# Designing a minibinder for a putative lumazine-binding protein

How does a small protein cover exposed aromatic and aliphatic side chains while accommodating the amides and lysines between them? That is the problem posed by this site on a putative lumazine-binding protein from bacterium A37T11. Burying a hydrocarbon releases water favorably, but burying a polar group is costly unless it finds a partner.

Target sequence: MKMIVTPLFSAFIIFTSFTASKADGKPSNVSAVNNTLAQYVATVTQGRADHLDQLFSDSFTQRINGSGKANTFNKSQTIGLLKANKNIQQQCTTTFSIVDENNGCSIAKVEMKYPSFTKVDYVTITKDEKGYQVSQVVTTFK

Starting binder, 81 residues: MLKIIVKYLENPNDDEIDEIVEEIKERPEDSAVKYYVKQGDGFPPMVISRFGDPYLVLFNGLMYYLKSEEELKEFFRKLFA

The two are predicted to dock like this:
């Protein structure tokens, strides 16, 4: 059955199949990591500045590797910048995926394509007493 | 703590642009400035973040990667031309 609405129905099936195929004995862990990653992406691309204290771990760091000197930011500095971007919807093509997982640690790659460059975030999501949080981001540009 | 400075920009000339860029350059490398920039009947926000060498400018939903003070000056000159 190959109809015009197949892309939307396929997207819905992909969500259902993605959830079902990830239910391999630990469905709550997969859902929590994906939810944390989705929240991160919404924050950095759509200006969603809600619950930032819960999204980032207290020990969170971000390293930004620009064209020269690298710089490191802590949780409060990163939250401050994200709040400055509140409600600003960015016009970028965003792709993201989990590229590795091991025992309460997930590594995601988030690519944000803008007209003249791409911003790439390598996002570490870890489980602790507060649940899954973003504990590290390494940002680079291409 | 990241300090956000909020200012309004309305048709700065080239000398005023040079002063704006100098002010941004003199801020700490881990800082940002938020401007409300006159465009037509509105003042859309512009956020300029400095992360070491590059300036990231978020304006009208677009992100600009500007590698130098000179590129930042040129960005402003084109915007207000």
């Amino acid at each position: 059955m190959k109809m015009i609405v197949t892309p939307l129905f396929s997207a819905f099936i992909i969500f259902t199949s993605f959830t079902a195929s990830k239910a391999d004995g630990k469905p709550s862990n997969v859902s929590a990591v994906n939810n944390t990653l989705a929240q991160y992406v919404a924050t950095v691309t759509q200006g969603r500045a809600d619950h930032l204290d819960q999204l980032f771990s207290d020990s969170f760091t971000q390293r930004i590797n620009g064209s020269g000197k690298a710089n490191t930011f802590n949780k409060s500095q990163t939250i401050g910048l994200l709040k400055a971007n509140k409600n600003i919807q960015q016009q970028c093509t965003t792709t993201f995926s989990i590229v590795d997982e091991n025992n309460g640690c997930s590594i995601a790659k988030v690519e944000m394509k803008y007209p003249s460059f791409t911003k790439v975030d390598y996002v570490t999501i870890t489980k602790d007493e507060k649940g899954y949080q973003v504990s590290q981001v390494v940002t680079t540009f291409k | 703590m990241l300090k956000i400075i909020v200012k309004y920009l309305e048709n700065p000339n080239d000398d005023e642009i040079d002063e704006i860029v100098e002010e941004i350059k003199e801020r700490p490398e881990d800082s940002a400035v938020k401007y409300y920039v006159k465009q037509g009947d509105g003042f859309p926000p512009m956020v300029i973040s400095r992360f070491g060498d590059p300036y990231l400018v978020l304006f009208n939903g677009l992100m600009y990667y500007l590698k130098s003070e000179e590129e930042l000056k040129e960005f402003f000159r084109k915007l207000f031309a």

All structures and binding effects here are inferred by computation, not observed. Each step modifies the incumbent, the best design so far. Target residues are labelled as such; all others are the binder's.

## 1. p.Asp30Phe, p.Val47Phe, p.Asn60Ile

Asp30 in strand 2 lies against target Phe73 and hydrogen-bonds to target Gln77. Val47 in strand 3 meets target Ala84, and loop residue Asn60 makes a backbone hydrogen bond with target Gln91. The modelled interface deteriorates sharply, and the starting design stays. No reliable pose emerges; phenylalanine may be too bulky at 47, but any of the three could be responsible.

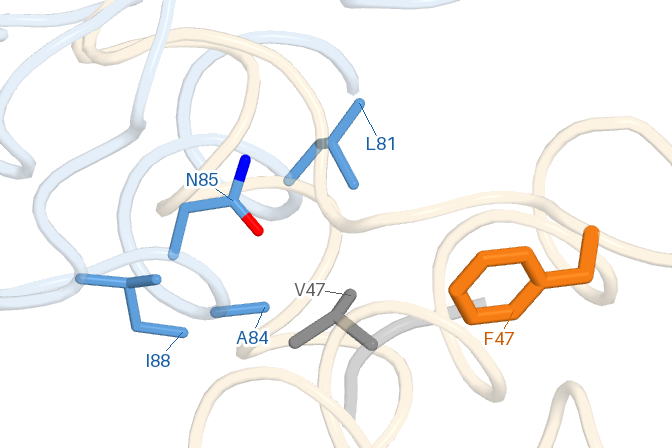
The p.Val47Phe replacement, overlaid on the earlier pose, with the old side chain gray, the new one orange, and target Leu81, Ala84, Asn85 and Ile88 blue. Each close-up shows one of several predicted models, with close polar atoms joined by dashes; only those that persist from model to model count as bonds in the text.

## 2. p.Leu58His, p.Leu62Gln

Leu58 in strand 4 nestles among target Asn85, Ile88 and Gln90, while Leu62 in strand 5 meets target Gln91 and Pro115. The pair is predicted to destabilize the complex greatly and is dropped. The binder cannot be placed with confidence, plausibly because two nonpolar contacts have turned polar.

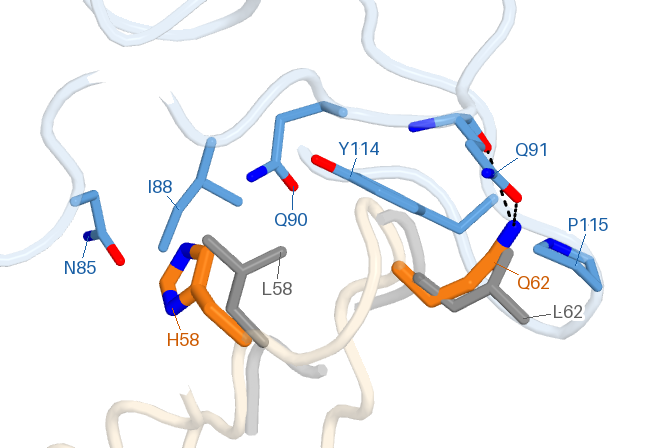
Replacements p.Leu58His and p.Leu62Gln near target Asn85, Ile88, Gln91 and Pro115.

## 3. p.Leu56Phe, p.Tyr65Val

Leu56 in strand 4 touches target Phe141, and Tyr65 in strand 5 spans target Phe117 and Phe141. The modelled interface deteriorates, so neither replacement is kept. Without a trustworthy pose, one can only suggest that valine reaches too little of these rings or that phenylalanine crowds them.

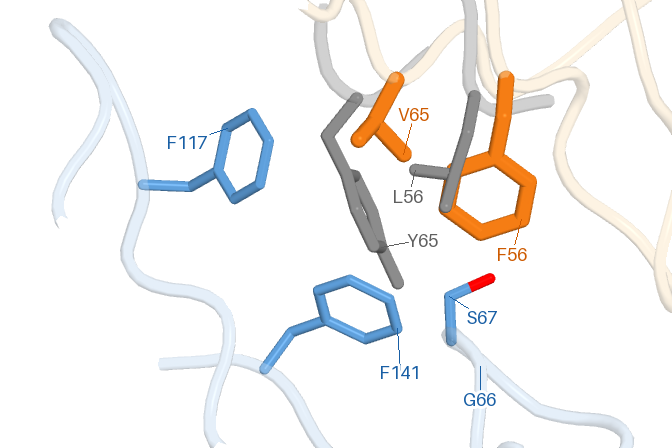
Target Phe117 and Phe141 beside p.Leu56Phe and p.Tyr65Val.

## 4. p.Leu58Val, p.Asn60Ala

Leu58 contacts target Asn85, Ile88 and Gln90, near the backbone bond between Asn60 and target Gln91. A large destabilization is predicted, and the incumbent stands. The new contacts are uncertain. Valine is still hydrophobic, so reach may matter at 58, although Ala60 could also be the cause.

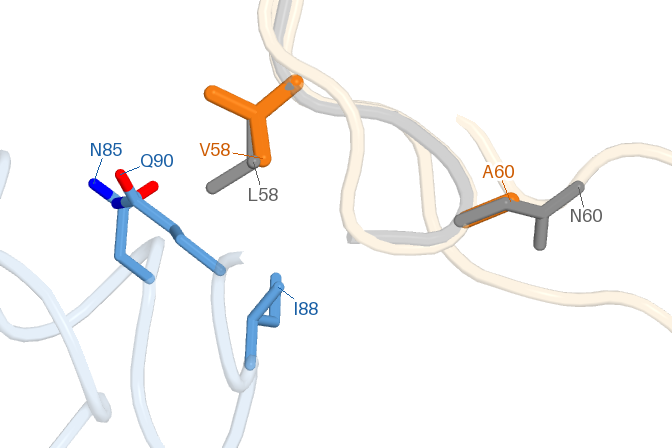
Replacements p.Leu58Val and p.Asn60Ala, overlaid on the earlier pose, with target Asn85, Ile88 and Gln90.

## 5. p.Leu2Phe, p.Asp30Val, p.Leu62Ile

Loop residue Leu2 rests on target Gly80 and Leu81. Asp30 engages target Phe73 and Gln77, and Leu62 meets target Gln91 and Pro115. The modelled interface improves greatly, making this variant the incumbent.

Phe2 now covers target Ser76 and Gly80, whereas Val30 has no persistent partner and Ile62 only grazes target Gln91. Elsewhere, Ser31 bonds to the backbone of target Gln77, Ser49 meets target Leu81, and Leu56 reaches target Phe117. Glycine leaves a flat patch on a helix that may suit a ring, and removing a carboxylate beside target Phe73 may also help.

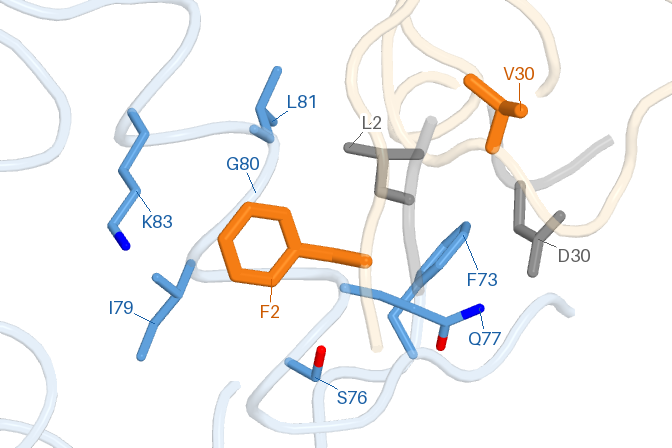
Replacements p.Leu2Phe and p.Asp30Val with target Phe73, Ser76, Gln77 and Gly80.

## 6. p.Leu56Ile, p.Ile62Phe

Leu56 bridges target Phe117 and Phe141, while Ile62 brushes target Gln91. These replacements are predicted to destabilize the complex strongly and are discarded. Ile56 keeps only target Phe141. Phe62 lies against target Gln91 and Pro115, and Tyr65 bonds to the backbone of target Ser67, but Ser31 and Asn60 lose their hydrogen bonds. Since both replacements are nonpolar, shape is the likelier problem.

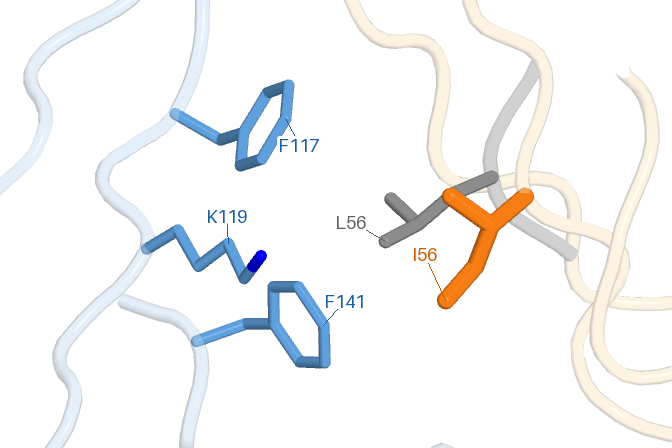
The p.Leu56Ile replacement with target Phe117, Lys119 and Phe141.

## 7. p.Pro54Ile, p.Tyr65Leu

Pro54 in strand 4 has no lasting target contact, and Tyr65 lies across target Phe117 and Phe141. The modelled interface improves, and both replacements carry forward.

Ile54 reaches target Gly66 and Phe141, while Leu65 retains both rings. Phe2 gains target Leu81, Val30 gains target Phe73, and Ile62 gains target Pro115, though the Ser31 and Ser49 contacts disappear. Broader nonpolar coverage probably outweighs those losses.

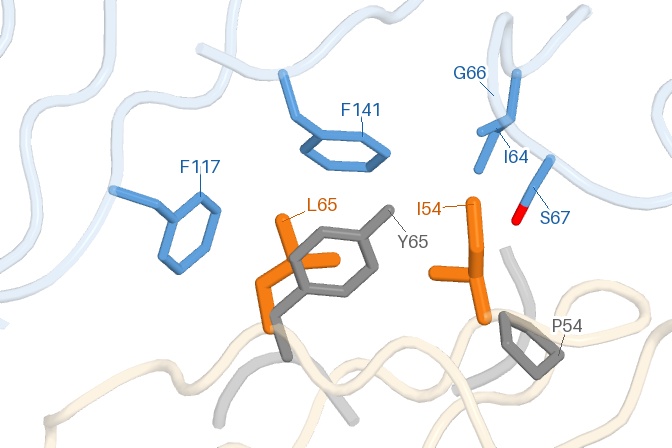
Replacements p.Pro54Ile and p.Tyr65Leu near target Gly66, Phe117 and Phe141.

## 8. p.Ile4Met, p.Glu29Leu, p.Leu65Tyr

In the loops, Ile4 touches target Ala84 and Glu29 has no regular partner. Leu65 covers target Phe117 and Phe141. Predicted stability is essentially unchanged, so the incumbent remains. Met4 and Tyr65 keep the same partners, and Leu29 finds target Ala70. That gain may be offset as Ile54 loses both its contacts and Leu56 leaves target Phe117.

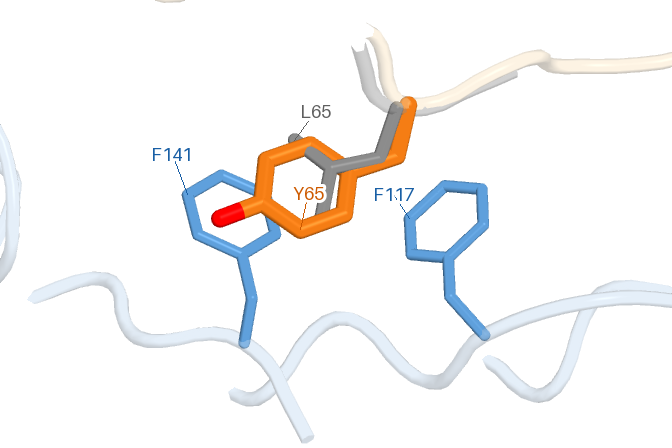
Target Phe117 and Phe141 beside p.Leu65Tyr.

## 9. p.Ala32Tyr, p.Met63Phe, p.Leu65Asn

Ala32 in strand 2 skims target Leu81 and Ala84. In strand 5, Met63 meets target Tyr114 and Phe117, and Leu65 meets target Phe117 and Phe141. The modelled interface deteriorates severely, and all three are dropped.

Tyr32 covers target Gly80, Leu81 and Ala84, and Phe63 adds target Gln90. However, Asn65 loses target Phe141, Leu56 loses target Phe117, and both Phe2 and Phe51 leave target Leu81. The added bulk may displace established packing, while asparagine offers little nonpolar surface.

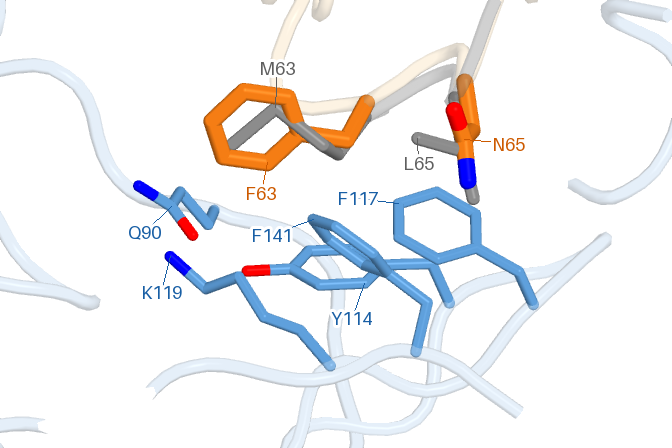
Replacements p.Met63Phe and p.Leu65Asn with target Gln90, Tyr114, Phe117 and Phe141.

## 10. p.Glu29Ile, p.Asp53Thr

Glu29 lacks a consistent partner, and loop residue Asp53 lightly touches target Ser67. The modelled interface holds level, and neither replacement is adopted. Ile29 meets target Ala70, while Thr53 stays at the fringe of target Ser67. These peripheral contacts seem to contribute little.

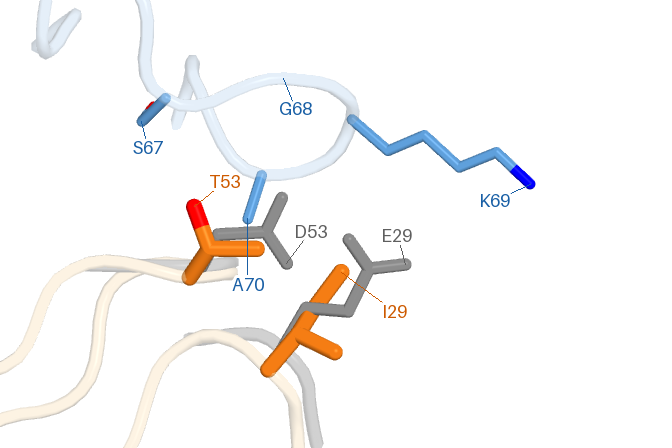
Replacements p.Glu29Ile and p.Asp53Thr along target Ser67 to Ala70.

## 11. p.Gly52Tyr, p.Gly61Gln

Both glycines sit in loops: Gly52 has no steady partner, and Gly61 bonds backbone to backbone with target Gln91. Little change in stability is predicted, leaving the incumbent in place. Tyr52 meets target Ala70 and Asn71 and bonds to the backbone of target Thr72. Gln61 preserves the backbone bond and adds target Gln89, but Asn60 loses its bond, perhaps cancelling the gains.

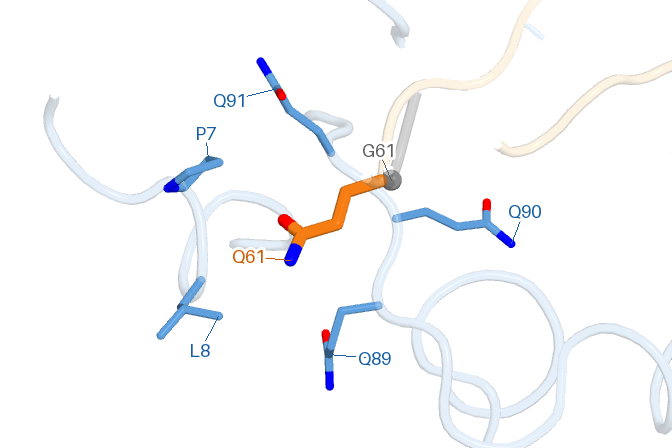
The p.Gly61Gln replacement near target Gln89, Gln90 and Gln91.

## 12. p.Asp53Lys, p.Leu56Asp, p.Leu65Asn

Asp53 grazes target Ser67, and both leucines cover target Phe117 and Phe141. The combination is predicted to destabilize the complex and is set aside. Lys53 gains a backbone bond with target Ser67 and Asn65 touches both rings, but Asp56 scarcely reaches target Lys119 and Phe141. Polar groups probably give up water here for little return.

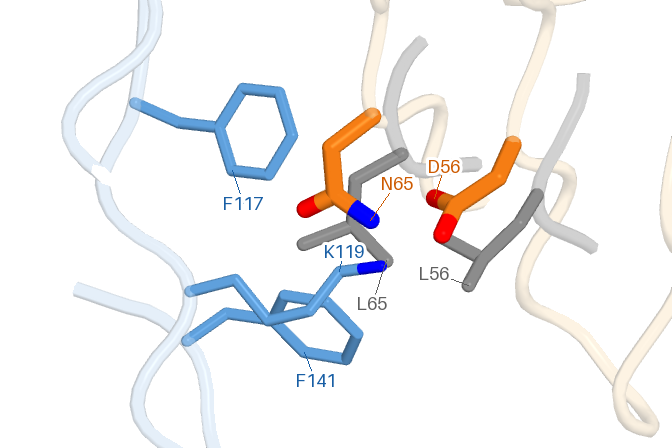
Target Phe117, Lys119 and Phe141 with p.Leu56Asp and p.Leu65Asn.

## 13. p.Val47Arg, p.Leu65Glu

Val47 faces target Ala84, and Leu65 faces target Phe117 and Phe141. The modelled interface deteriorates drastically, so the incumbent stays. No dependable pose is found. Both replacements bring charge to nonpolar contacts, making the cost of stripping away water a likely explanation.

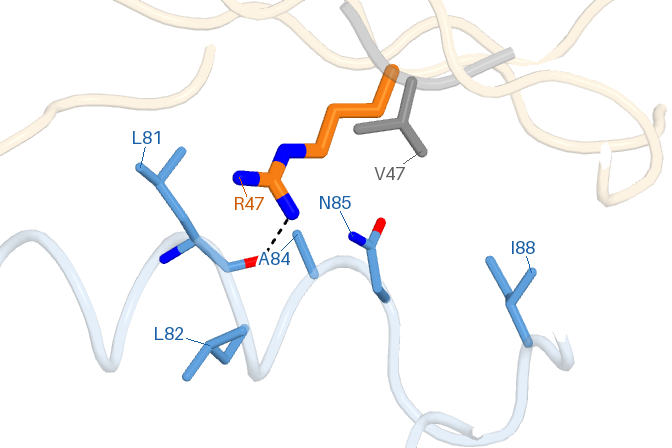
The p.Val47Arg replacement near target Leu81, Ala84, Asn85 and Ile88.

## 14. p.Glu29Lys, p.Asn60His

Glu29 makes no sustained contact, while Asn60 has its backbone bond with target Gln91. Together the replacements are predicted to stabilize the complex, and both enter the incumbent. His60 keeps the bond, and Lys29 merely brushes target Asn71. These contacts do not explain the gain.

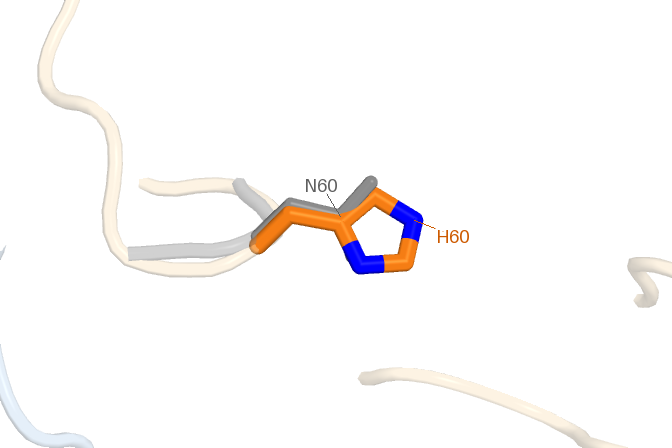
The p.Asn60His replacement, with no target residue close enough to draw.

## 15. p.Lys29Arg, p.Pro45Lys, p.Phe51Ile

Lys29 just reaches target Asn71. In strand 3, Pro45 skims target Ile88, and Phe51 sits among target Ile64, Phe73 and Leu81. The modelled interface is about as good as before, and the incumbent is retained.

Arg29 hydrogen-bonds to target Asn71, Lys45 leans on target Ile88, and Ile51 keeps all three partners while adding target Asn71. Losses may balance this: Phe2 leaves target Gln77, Leu56 leaves target Phe117, and Lys34 stops bonding to the backbone of target Ala84.

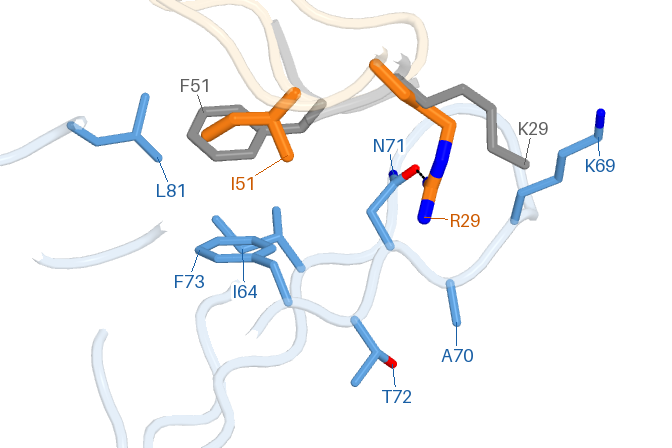
Replacements p.Lys29Arg and p.Phe51Ile with target Ile64, Asn71, Phe73 and Leu81.

## 16. p.Phe2Tyr, p.Asp53Lys

Phe2 now lies over target Gln77, Gly80 and Leu81, and Asp53 grazes target Ser67. Destabilization is predicted, so the pair is rejected. Tyr2 loses target Gln77, while Lys53 makes only the same faint contact. The hydroxyl may shift the ring, but Lys53 also accompanies the setback in step 12.

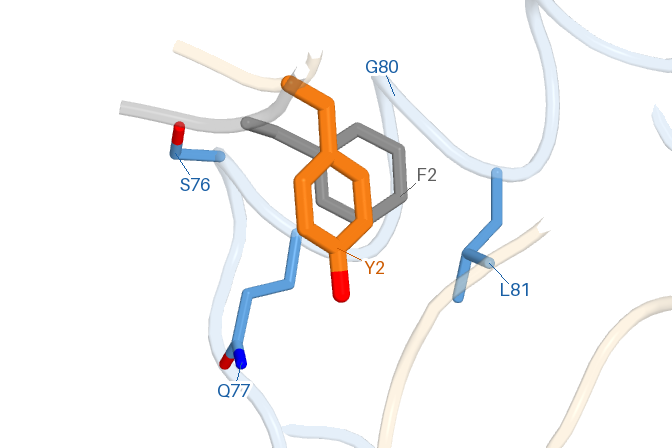
The p.Phe2Tyr replacement beside target Gln77, Gly80 and Leu81.

## 17. p.Val47Gln, p.Phe51Met, p.Ile62Asp

Val47 contacts target Ala84, Ile62 contacts target Pro115, and Phe51 joins target Ile64, Phe73 and Leu81. The modelled interface deteriorates steeply, and nothing carries forward. Gln47 adds a hydrogen bond to target Asn85, and Met51 keeps the same partners. Asp62, however, only brushes target Gln91, and Leu56 loses both target rings. The new bond probably cannot repay the lost nonpolar packing.

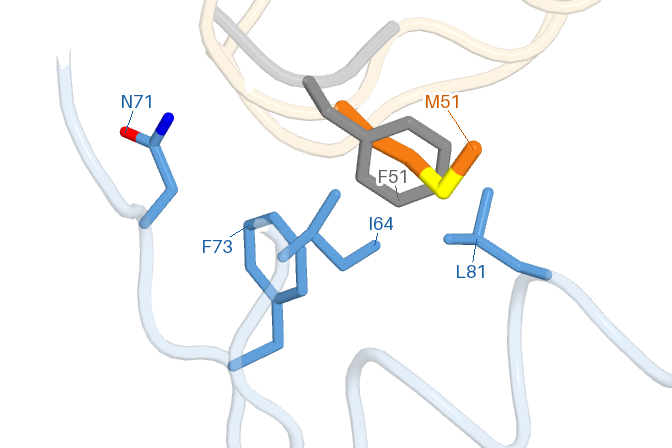
Target Ile64, Phe73 and Leu81 around p.Phe51Met.

## 18. p.Leu58Lys, p.Leu65Met

Leu58 sits against target Asn85, Ile88 and Gln90, and Leu65 against target Phe117 and Phe141. The pair is predicted to destabilize the complex greatly and is discarded. The binder shifts, Lys58 loses target Ile88, and Leu56 loses target Phe117. Because Met65 retains both rings, the charge at 58 is the stronger suspect, though it is not tested alone.

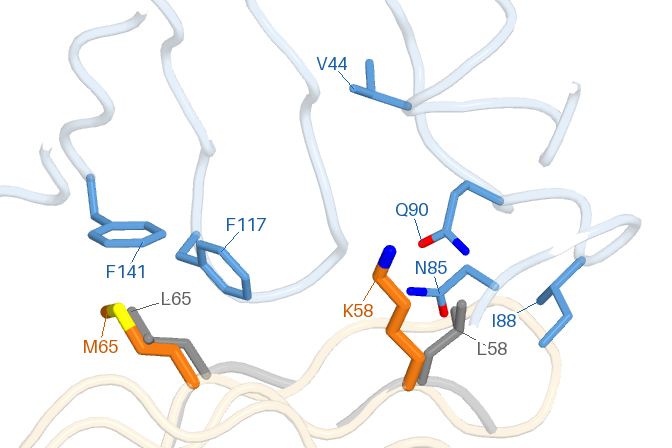
Replacements p.Leu58Lys and p.Leu65Met with target Ile88, Gln90, Phe117 and Phe141.

## What this target wants

The best design is the incumbent from step 14: MFKIIVKYLENPNDDEIDEIVEEIKERPKVSAVKYYVKQGDGFPPMVISRFGDIYLVLFHGIMYLLKSEEELKEFFRKLFA

It carries p.Leu2Phe, p.Glu29Lys, p.Asp30Val, p.Pro54Ile, p.Asn60His, p.Leu62Ile and p.Tyr65Leu. Its interface is confidently modelled and predicted to be far better than the starting one.

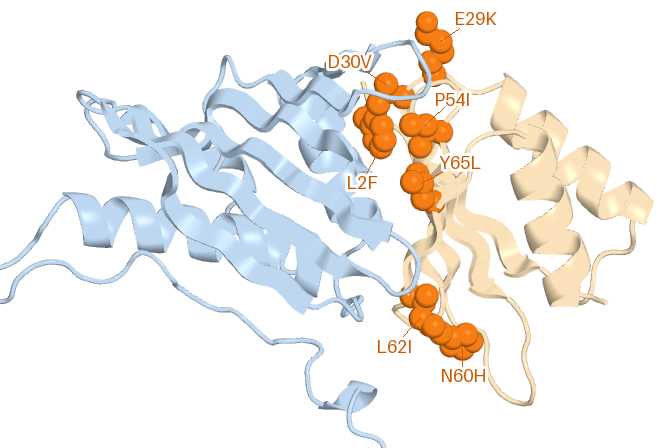
The final complex, with the target pale blue, the binder pale orange, and side chains that differ from the start as orange spheres.

No replacement is tested alone, so individual preferences remain inferences. The predictions favor a nonpolar sheet face, with Leu56, Met63 and Leu65 covering the cluster of target Tyr114, Phe117 and Phe141, flanked by Ile54 and Ile62. Tyrosine also appears acceptable at 65. They favor leucine at 58 against target Ile88, compact valine at 47 against target Ala84, and phenylalanine at 2 over target Gly80. Near target Phe73, they favor Val30 and a hydrophobic residue at 51, either phenylalanine or isoleucine.

The favored polar links involve backbone atoms, joining His60 and Gly61 to target Gln91 and Lys34 to target Ala84. Loop position 29 tolerates varied chemistry. The predictions argue against charged or strongly polar side chains at 47, 56, 58, 62 and 65, and against extra bulk that gains contacts at the expense of existing packing.